How does a small protein cover a surface on which greasy side chains and charged ones lie almost side by side? That was the problem posed by HspR, a bacterial heat shock regulator of the MerR family, here shown as a sequence that may be only one domain of the protein. The binder was a nanobody, a single antibody domain that makes contact mainly through three loops, CDR1 to CDR3. Every pose and verdict below is a structure prediction model's opinion of the interface; none was measured at the bench.

Target sequence: MSHPIEYYEPVFTIGTIAKKIGVAVQTIRMYEQEGLIIPYKTETGRRMYSLFDLDRLACIRRMITEEGINIQGIKRIFSFIPCWEFKGGLDNDCLSCPAYYDALGPCWSLRNKGEKCLTEDCRQCEVYRLDFHCNKLKSVIFGHDDKHKEQK

Starting nanobody: QVQLVETGGGLVQAGGSLRLSCAASGNISRAVAVGWYRQAPGKQRELVAAILRSGVIYYADSVQGRFTISRDNAKNAVYLQMNSLTPEDTAVYFCNAIIPKSPGSPELERYWGQGTQVTVSS

The predicted pose of the binder on its target:
Amino acid sequence: MSHPIEYYEPVFTIGTIAKKIGVAVQTIRMYEQEGLIIPYKTETGRRMYSLFDLDRLACIRRMITEEGINIQGIKRIFSFIPCWEFKGGLDNDCLSCPAYYDALGPCWSLRNKGEKCLTEDCRQCEVYRLDFHCNKLKSVIFGHDDKHKEQK
Amino acid sequence: QVQLVETGGGLVQAGGSLRLSCAASGNISRAVAVGWYRQAPGKQRELVAAILRSGVIYYADSVQGRFTISRDNAKNAVYLQMNSLTPEDTAVYFCNAIIPKSPGSPELERYWGQGTQVTVSS
């Protein structure tokens, strides 16, 4: 029956998350509308959040408040994630996908994705869940952390 | 891969303080979450406090304002300062880390320490 809360397990309400981050509920809703976060929605349509969501929101807040990157800038950064590198390589489906050739925002916000991604639950996708949100994006994309570990 | 060892538990009177330490044998700087859980006799293990990758900290409502979690990446350690203890805080406290299976992977692996007993007497 009982288990420790898992990192991805959606157990917190929007009010709890807003309080922990120090923002209004409306700010979190706006981030959803802009495609910066994908909340879990229950069968009744209630938004629920995980520790991962809390972590992601904190990283987004740091980008905005400390690094001076506005929301459109964050969306453009997300548009550059080479999603094919994390999803089995570049294939013909990817070559025809706007995420590969011209999208200006995150792939999880696109309505005309390639066929293999069109029906995927983006909240659970490894591209959306990449550790790039917490000042690790360059390392994750280019593998720099592994190189530094080996020099130890 | 990663081994966690808790120290600092013991017997303390209500109103007292304890500081728990968790030493890791592997690098936990890559963890998406490090923290403390506790399990009282006959009860379920519950999350007490966690430090997430971003630096944001979660506290259970029952300990908010009394407990402080911290980490020292140079010492590869996590700490829990527990103040204003009550008998309801009596439990085995477990250090926990959640680490990606490989760099950048969304697949995670959870590591536990052996636990350290905290007993708060009235």

Residues are numbered sequentially along each chain. On the target, Leu51, Leu54 and Ala58 formed a nonpolar helical strip interrupted by Asp55. Around it lay Lys20, the aromatic residues Tyr7, Tyr8 and Phe12, and a charged region containing Glu126, Arg129 and Asp131. In the starting pose, the binder's CDR2 covered the strip, while its CDR3 reached Tyr7 and Tyr8. Mutations were tried on the running best, which was replaced only when a design was predicted to be better.

The first design carried V32I+P106R. Binder Val32, in CDR1, had packed against target Tyr7; binder Pro106, in CDR3, had offered a backbone hydrogen bond to target Tyr8. With both mutations on board, the binder's engagement with the target was predicted to be impaired, and the starting design stayed the running best. Ile32 still met Tyr7, but Arg106 lost the bond to Tyr8 and lay against Glu126 with Arg129 close by. Repulsion between the two arginines may have contributed.

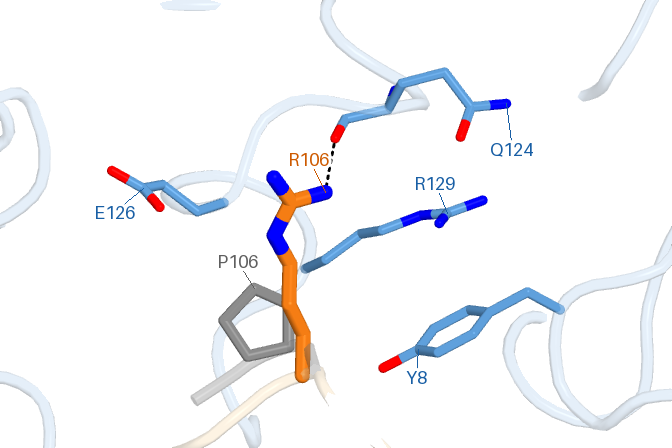
P106R near target residues Tyr8, Gln124, Glu126 and Arg129, with the old side chain in gray, the new one in orange and the target in blue. Each close-up shows one of several predicted models, with close polar atoms joined by dashes; the text counts only contacts that most of the models share.

Next came R30I+L52A. Binder Arg30, in CDR1, had lain along target Lys149, a neighbor of like charge. Binder Leu52, in CDR2, had sat on target Leu51, Leu54 and Asp55. In this variant, recognition of the target was predicted to be far poorer than in the running best, which did not change. The model settled on no reliable pose, so no new contacts can be read. Alanine's smaller side chain would plausibly cover less of the nonpolar strip, but the pair cannot be separated.

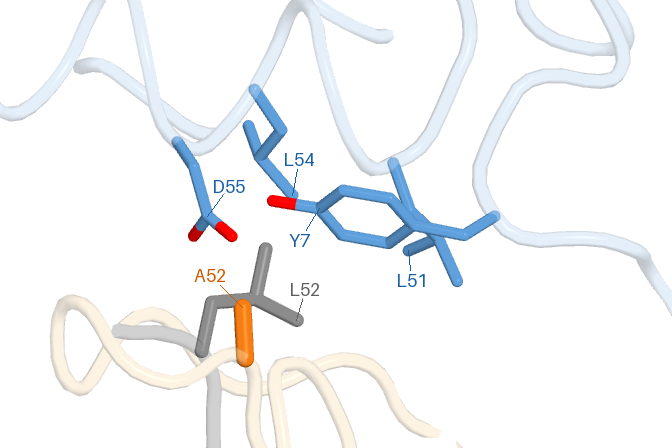
L52A near target residues Tyr7, Leu51, Leu54 and Asp55.

V32I+L52K returned to two of these positions, with binder Val32 again starting on target Tyr7 and Leu52 on target Leu51, Leu54 and Asp55. The model suggested that the pair left affinity much lower than before, and the running best was kept. Again there was no trustworthy pose. A plausible reason is that a charged lysine is poorly suited to a nonpolar patch, even with Asp55 nearby.

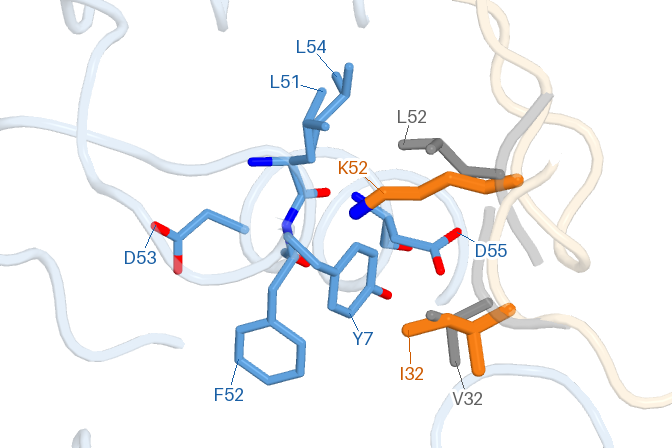
L52K and V32I, laid onto the earlier design's pose, near target residues Leu51, Phe52, Asp53, Leu54, Asp55 and Tyr7.

V32L+L52F kept both positions nonpolar, replacing the same Tyr7 contact at binder residue 32 and the same helix contacts at residue 52. The pair was predicted to be a setback, so the running best stood. Yet Leu32 still packed on target Tyr7, and Phe52 touched Leu51, Leu54 and Asp55 as well as Tyr7. The contacts do not explain the loss; the bulk of phenylalanine may have fitted poorly.

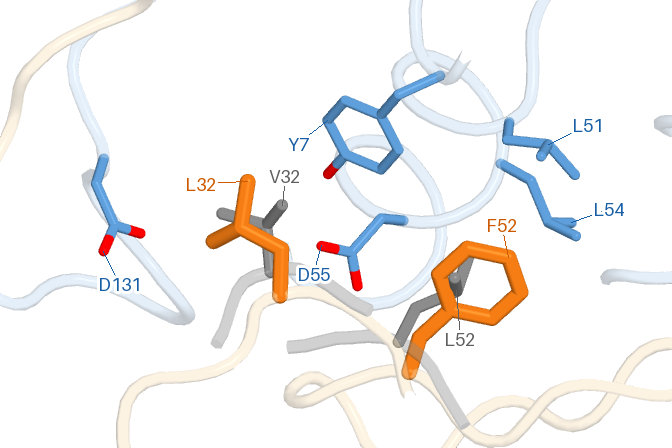
L52F and V32L near target residues Tyr7, Leu51, Leu54, Asp55 and Asp131.

R53S+Y58Q altered two CDR2 residues. Binder Arg53 had formed a salt bridge with target Asp131 and a backbone hydrogen bond to Asp55; binder Tyr58 had packed on target Phe12 and Lys20. The model had this pair leaving binding to the target about unaffected, and it was not carried forward. Ser53 kept the backbone bond, added a side-chain bond to Asp55 and touched His133. Gln58 bonded to Lys20 but gave up Phe12. New polar contacts may have offset the lost charge pair and aromatic packing.

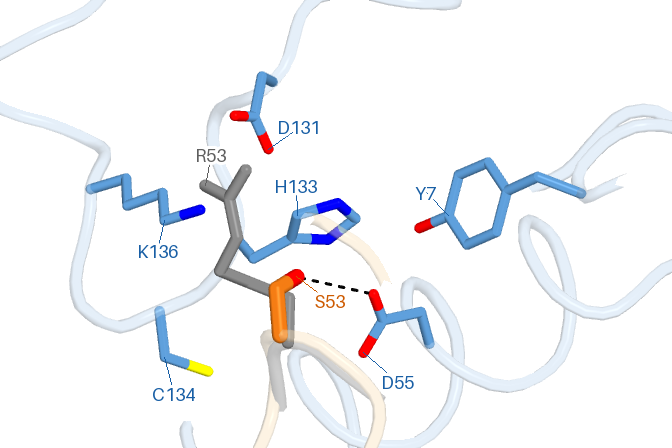
R53S near target residues Tyr7, Asp55, Asp131, His133, Cys134 and Lys136.

R30Q+G104V paired binder Arg30, still beside target Lys149, with CDR3 residue Gly104, which had only grazed target Val140. As a result of the two mutations, predicted affinity held at about the same level, and the running best remained. Gln30 found no lasting partner, while Val104 made only slight contacts with Phe86, Leu130, Val140 and Gly143. Such faint contacts would be expected to change little.

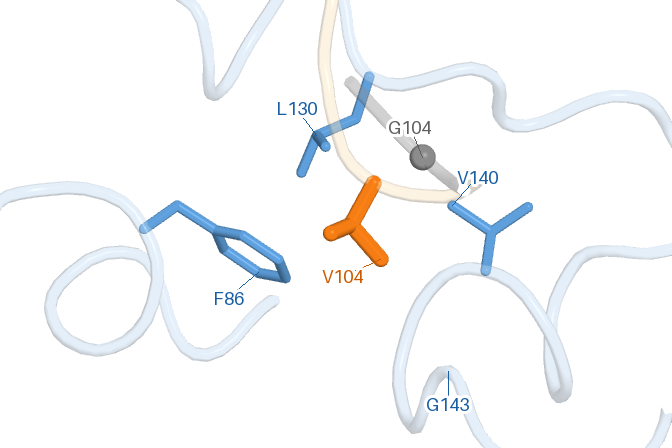
G104V near target residues Phe86, Leu130, Val140 and Gly143.

P106S+R110G changed two CDR3 positions. Binder Pro106 had made its backbone bond to target Tyr8; binder Arg110 had bonded to the backbone of target Ile5 and formed a salt bridge with Glu6. With this pair in place, engagement with the target was predicted to be enhanced, and the design became the running best. Ser106 kept the bond to Tyr8, Gly110 touched nothing consistently, and binder Arg53 gained a hydrogen bond to target His133. The contacts do not fully explain the gain, nor show which mutation mattered.

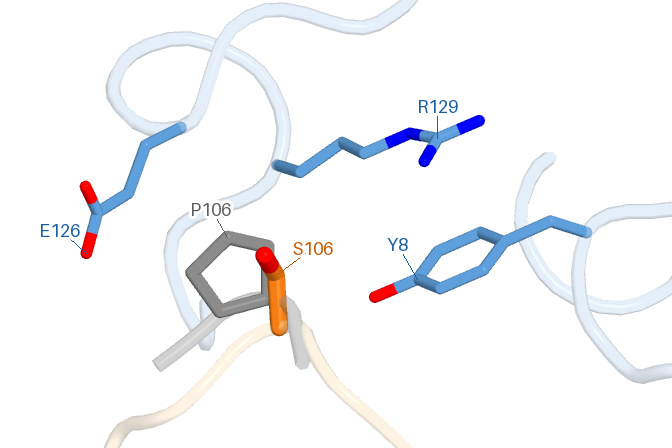
P106S near target residues Tyr8, Glu126 and Arg129.

R53S+G104R was then built on that design. Binder Arg53 now paired with target Asp131 and bonded to His133, but also sat near the like-charged Lys136; binder Gly104 had no steady contact. Recognition of the target was predicted to be improved over the running best, and both mutations were carried forward. Ser53 bonded to Asp55 through backbone and side chain, while Arg104 formed a salt bridge with Glu85 and packed on Phe86 and Gly143. The new pairing of opposite charges probably helped, though the mutations were not tested apart.

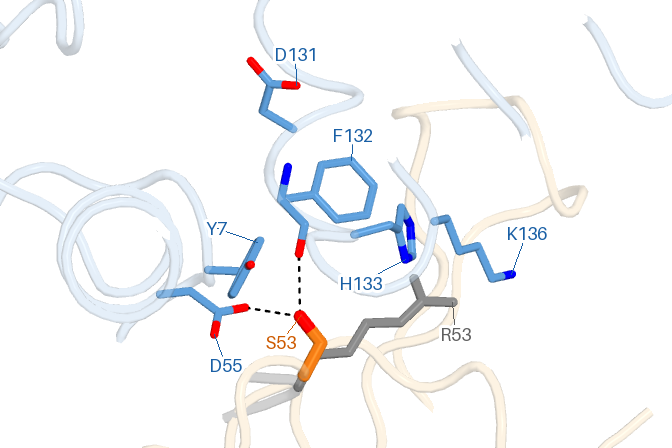
R53S near target residues Tyr7, Asp55, Asp131, Phe132, His133 and Lys136.

R104E+S106H struck at two CDR3 contacts: binder Arg104 with target Glu85, Phe86 and Gly143, and binder Ser106, which by now bonded to Tyr8 and Glu126 and packed on Arg129. The model suggested that the pair left affinity lower than before, so the running best stayed. The whole pose shifted. Glu104 barely met Lys147, and His106 packed on Phe86, Glu126 and Leu130 without the former hydrogen bonds. Reversing the charge opposite Glu85 is a likely part of the problem.

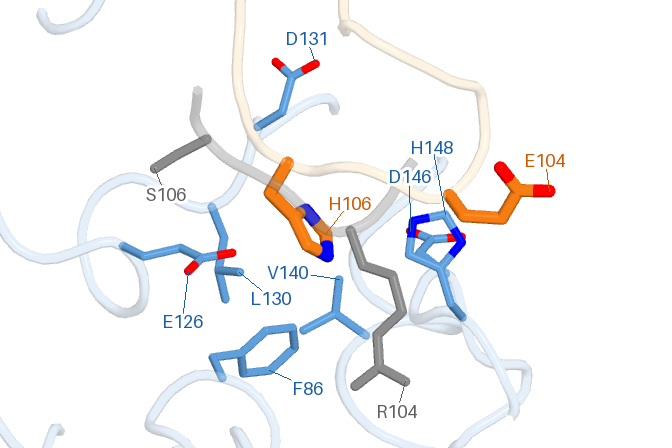
S106H and R104E near target residues Phe86, Glu126, Leu130, Asp131, Val140, Asp146 and His148.

V56F+I98T enlarged one side chain and made another more polar. Binder Val56, in CDR2, had packed on target Leu54 and Ala58; binder Ile98, in CDR3, had packed on target Tyr7. The pair was predicted to be an improvement and became the running best. Phe56 kept both earlier contacts and extended to Lys20 and Ile21, whereas Thr98 only brushed Tyr7. The larger aromatic surface probably contributed, though the two effects were not isolated.

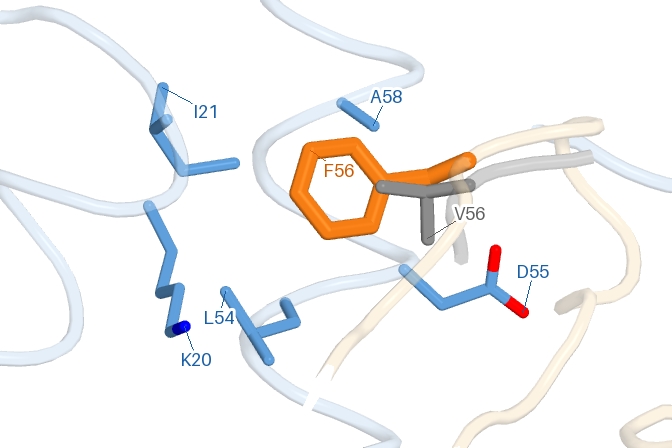
V56F near target residues Lys20, Ile21, Leu54, Asp55 and Ala58.

In Y59M+S106M, binder Tyr59, in CDR2, started with a backbone bond to target Lys20, and binder Ser106 with its bonds to Tyr8 and Glu126 and its packing on Arg129. The model had this pair impairing binding to the target, and the running best was retained. Met59 kept its backbone bond. Met106 still packed on Glu126 and Arg129 but formed no hydrogen bonds, and binder Arg104 lost its salt bridge with Glu85. Methionine's nonpolar side chain cannot replace serine's hydroxyl, a likely part of the cost.

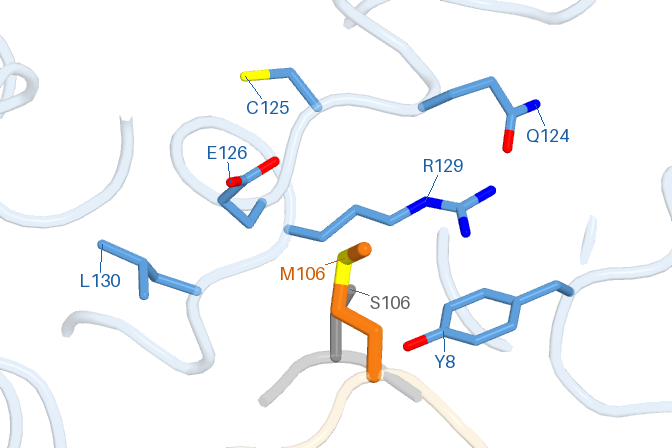
S106M near target residues Tyr8, Gln124, Cys125, Glu126, Arg129 and Leu130.

L52M+Y58P stayed within CDR2, where binder Leu52 covered target Leu51, Leu54 and Asp55, and binder Tyr58 packed on Phe12, Lys20 and Leu51. As a result of the pair, predicted affinity decreased, leaving the running best in place. Met52 touched Tyr7, Leu51 and Asp55 but not Leu54; Pro58 reached only Leu54. Framework contacts with target Pro4 and Ile5 also disappeared. Losing the tyrosine's aromatic ring probably hurt.

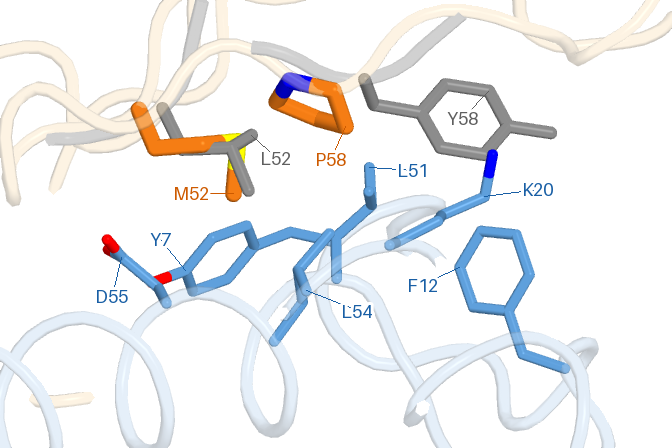
L52M and Y58P near target residues Tyr7, Phe12, Lys20, Leu51, Leu54 and Asp55.

L52M+S106T exchanged the same Leu52, on its three helix residues, and Ser106, with its bonds to target Tyr8 and Glu126. With these mutations, engagement with the target was predicted to be impaired, and the running best was unchanged. Met52 kept all three contacts. Thr106 kept the backbone bond to Tyr8 and packed on Glu126, Arg129 and Leu130, but lost both bonds to Glu126. That loss may matter, perhaps because threonine is bulkier.

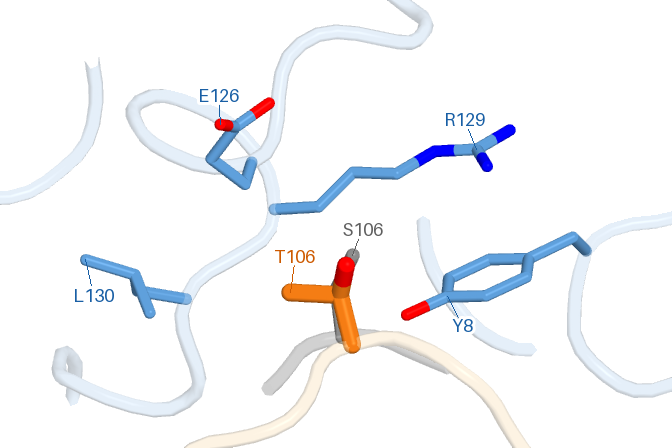
S106T near target residues Tyr8, Glu126, Arg129 and Leu130.

R30H+A33L altered CDR1, where binder Arg30 now grazed target Asp145 and binder Ala33 grazed target Tyr7. Recognition of the target was predicted to be about equal to that of the running best, and the pair was not adopted. His30 packed on Asp146 and Leu33 settled more firmly on Tyr7, but binder Leu52 lost its contact with Leu51. Gains and losses may simply have balanced.

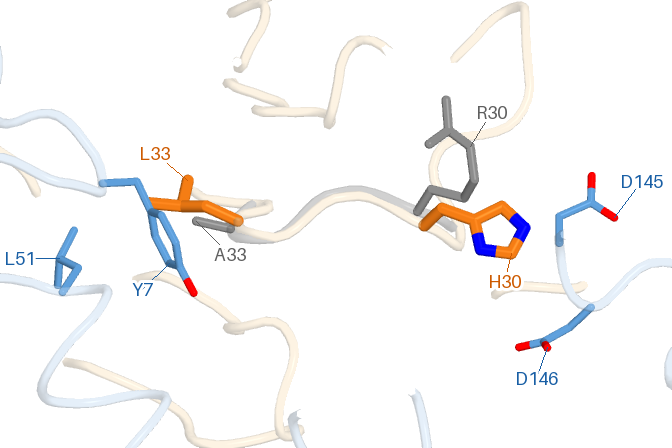
R30H and A33L near target residues Tyr7, Leu51, Asp145 and Asp146.

L52I+S106P again began from Leu52 on target Leu51, Leu54 and Asp55, and from Ser106 bonded to Tyr8 and Glu126. The model suggested that the pair left affinity lower than before, and it was set aside. Ile52 preserved the three helix contacts. Pro106 kept the bond to Tyr8 but lost those to Glu126, and framework contacts with target Pro4 and Ile5 went too. Proline has no side-chain group for hydrogen bonding, which may explain part of the decline.

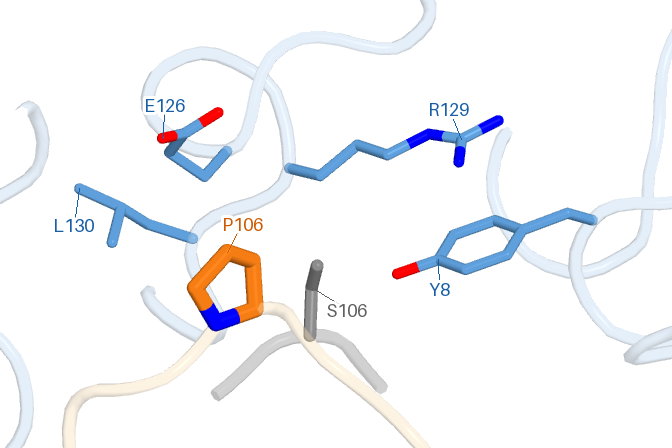
S106P near target residues Tyr8, Glu126, Arg129 and Leu130.

The overall best was therefore the design carrying P106S+R110G+R53S+G104R+V56F+I98T, predicted to be far better than the start.

Final nanobody: QVQLVETGGGLVQAGGSLRLSCAASGNISRAVAVGWYRQAPGKQRELVAAILSSGFIYYADSVQGRFTISRDNAKNAVYLQMNSLTPEDTAVYFCNATIPKSPRSSELEGYWGQGTQVTVSS

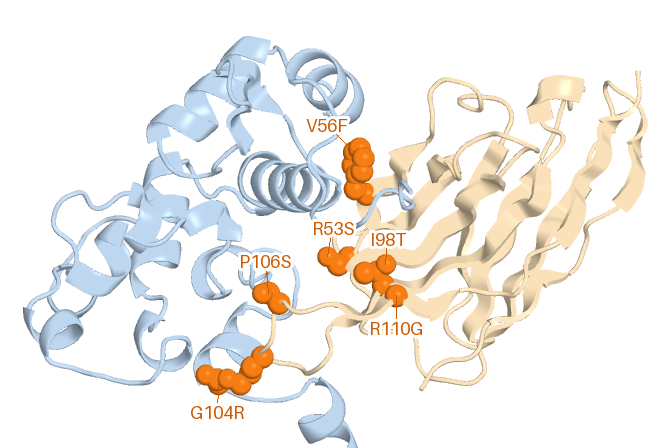
The whole final complex, with the target in pale blue, the binder in pale orange and the side chains that differ from the start as orange spheres.

The predictions favor a binder whose CDR2 lays nonpolar side chains along the target's Leu51–Leu54–Ala58 strip. Leucine was the best residue seen at position 52: alanine, lysine, phenylalanine, methionine and isoleucine all appeared in poorer designs, though always beside another mutation. Phenylalanine suited position 56, and tyrosine at 58 is worth keeping for its packing on Phe12 and Lys20, although glutamine there, alongside R53S, cost nothing clear. Serine served well at 53, close to Asp55.

In CDR3, position 104 favored arginine, facing Glu85; neutral valine brought no gain in an earlier design, and glutamate came with a loss. Position 106 favored small, polar serine, which could bond to both Tyr8 and Glu126. Arginine, histidine, methionine, threonine and proline there all accompanied worse predictions, again in pairs. Position 110 did not need its arginine, at least once serine was at 106, and position 30 tolerated glutamine or histidine in the pairs tried. The main things to avoid are a charge over the leucine strip, a negative charge facing Glu85, and bulk at position 106 that gives up the bonds to Glu126.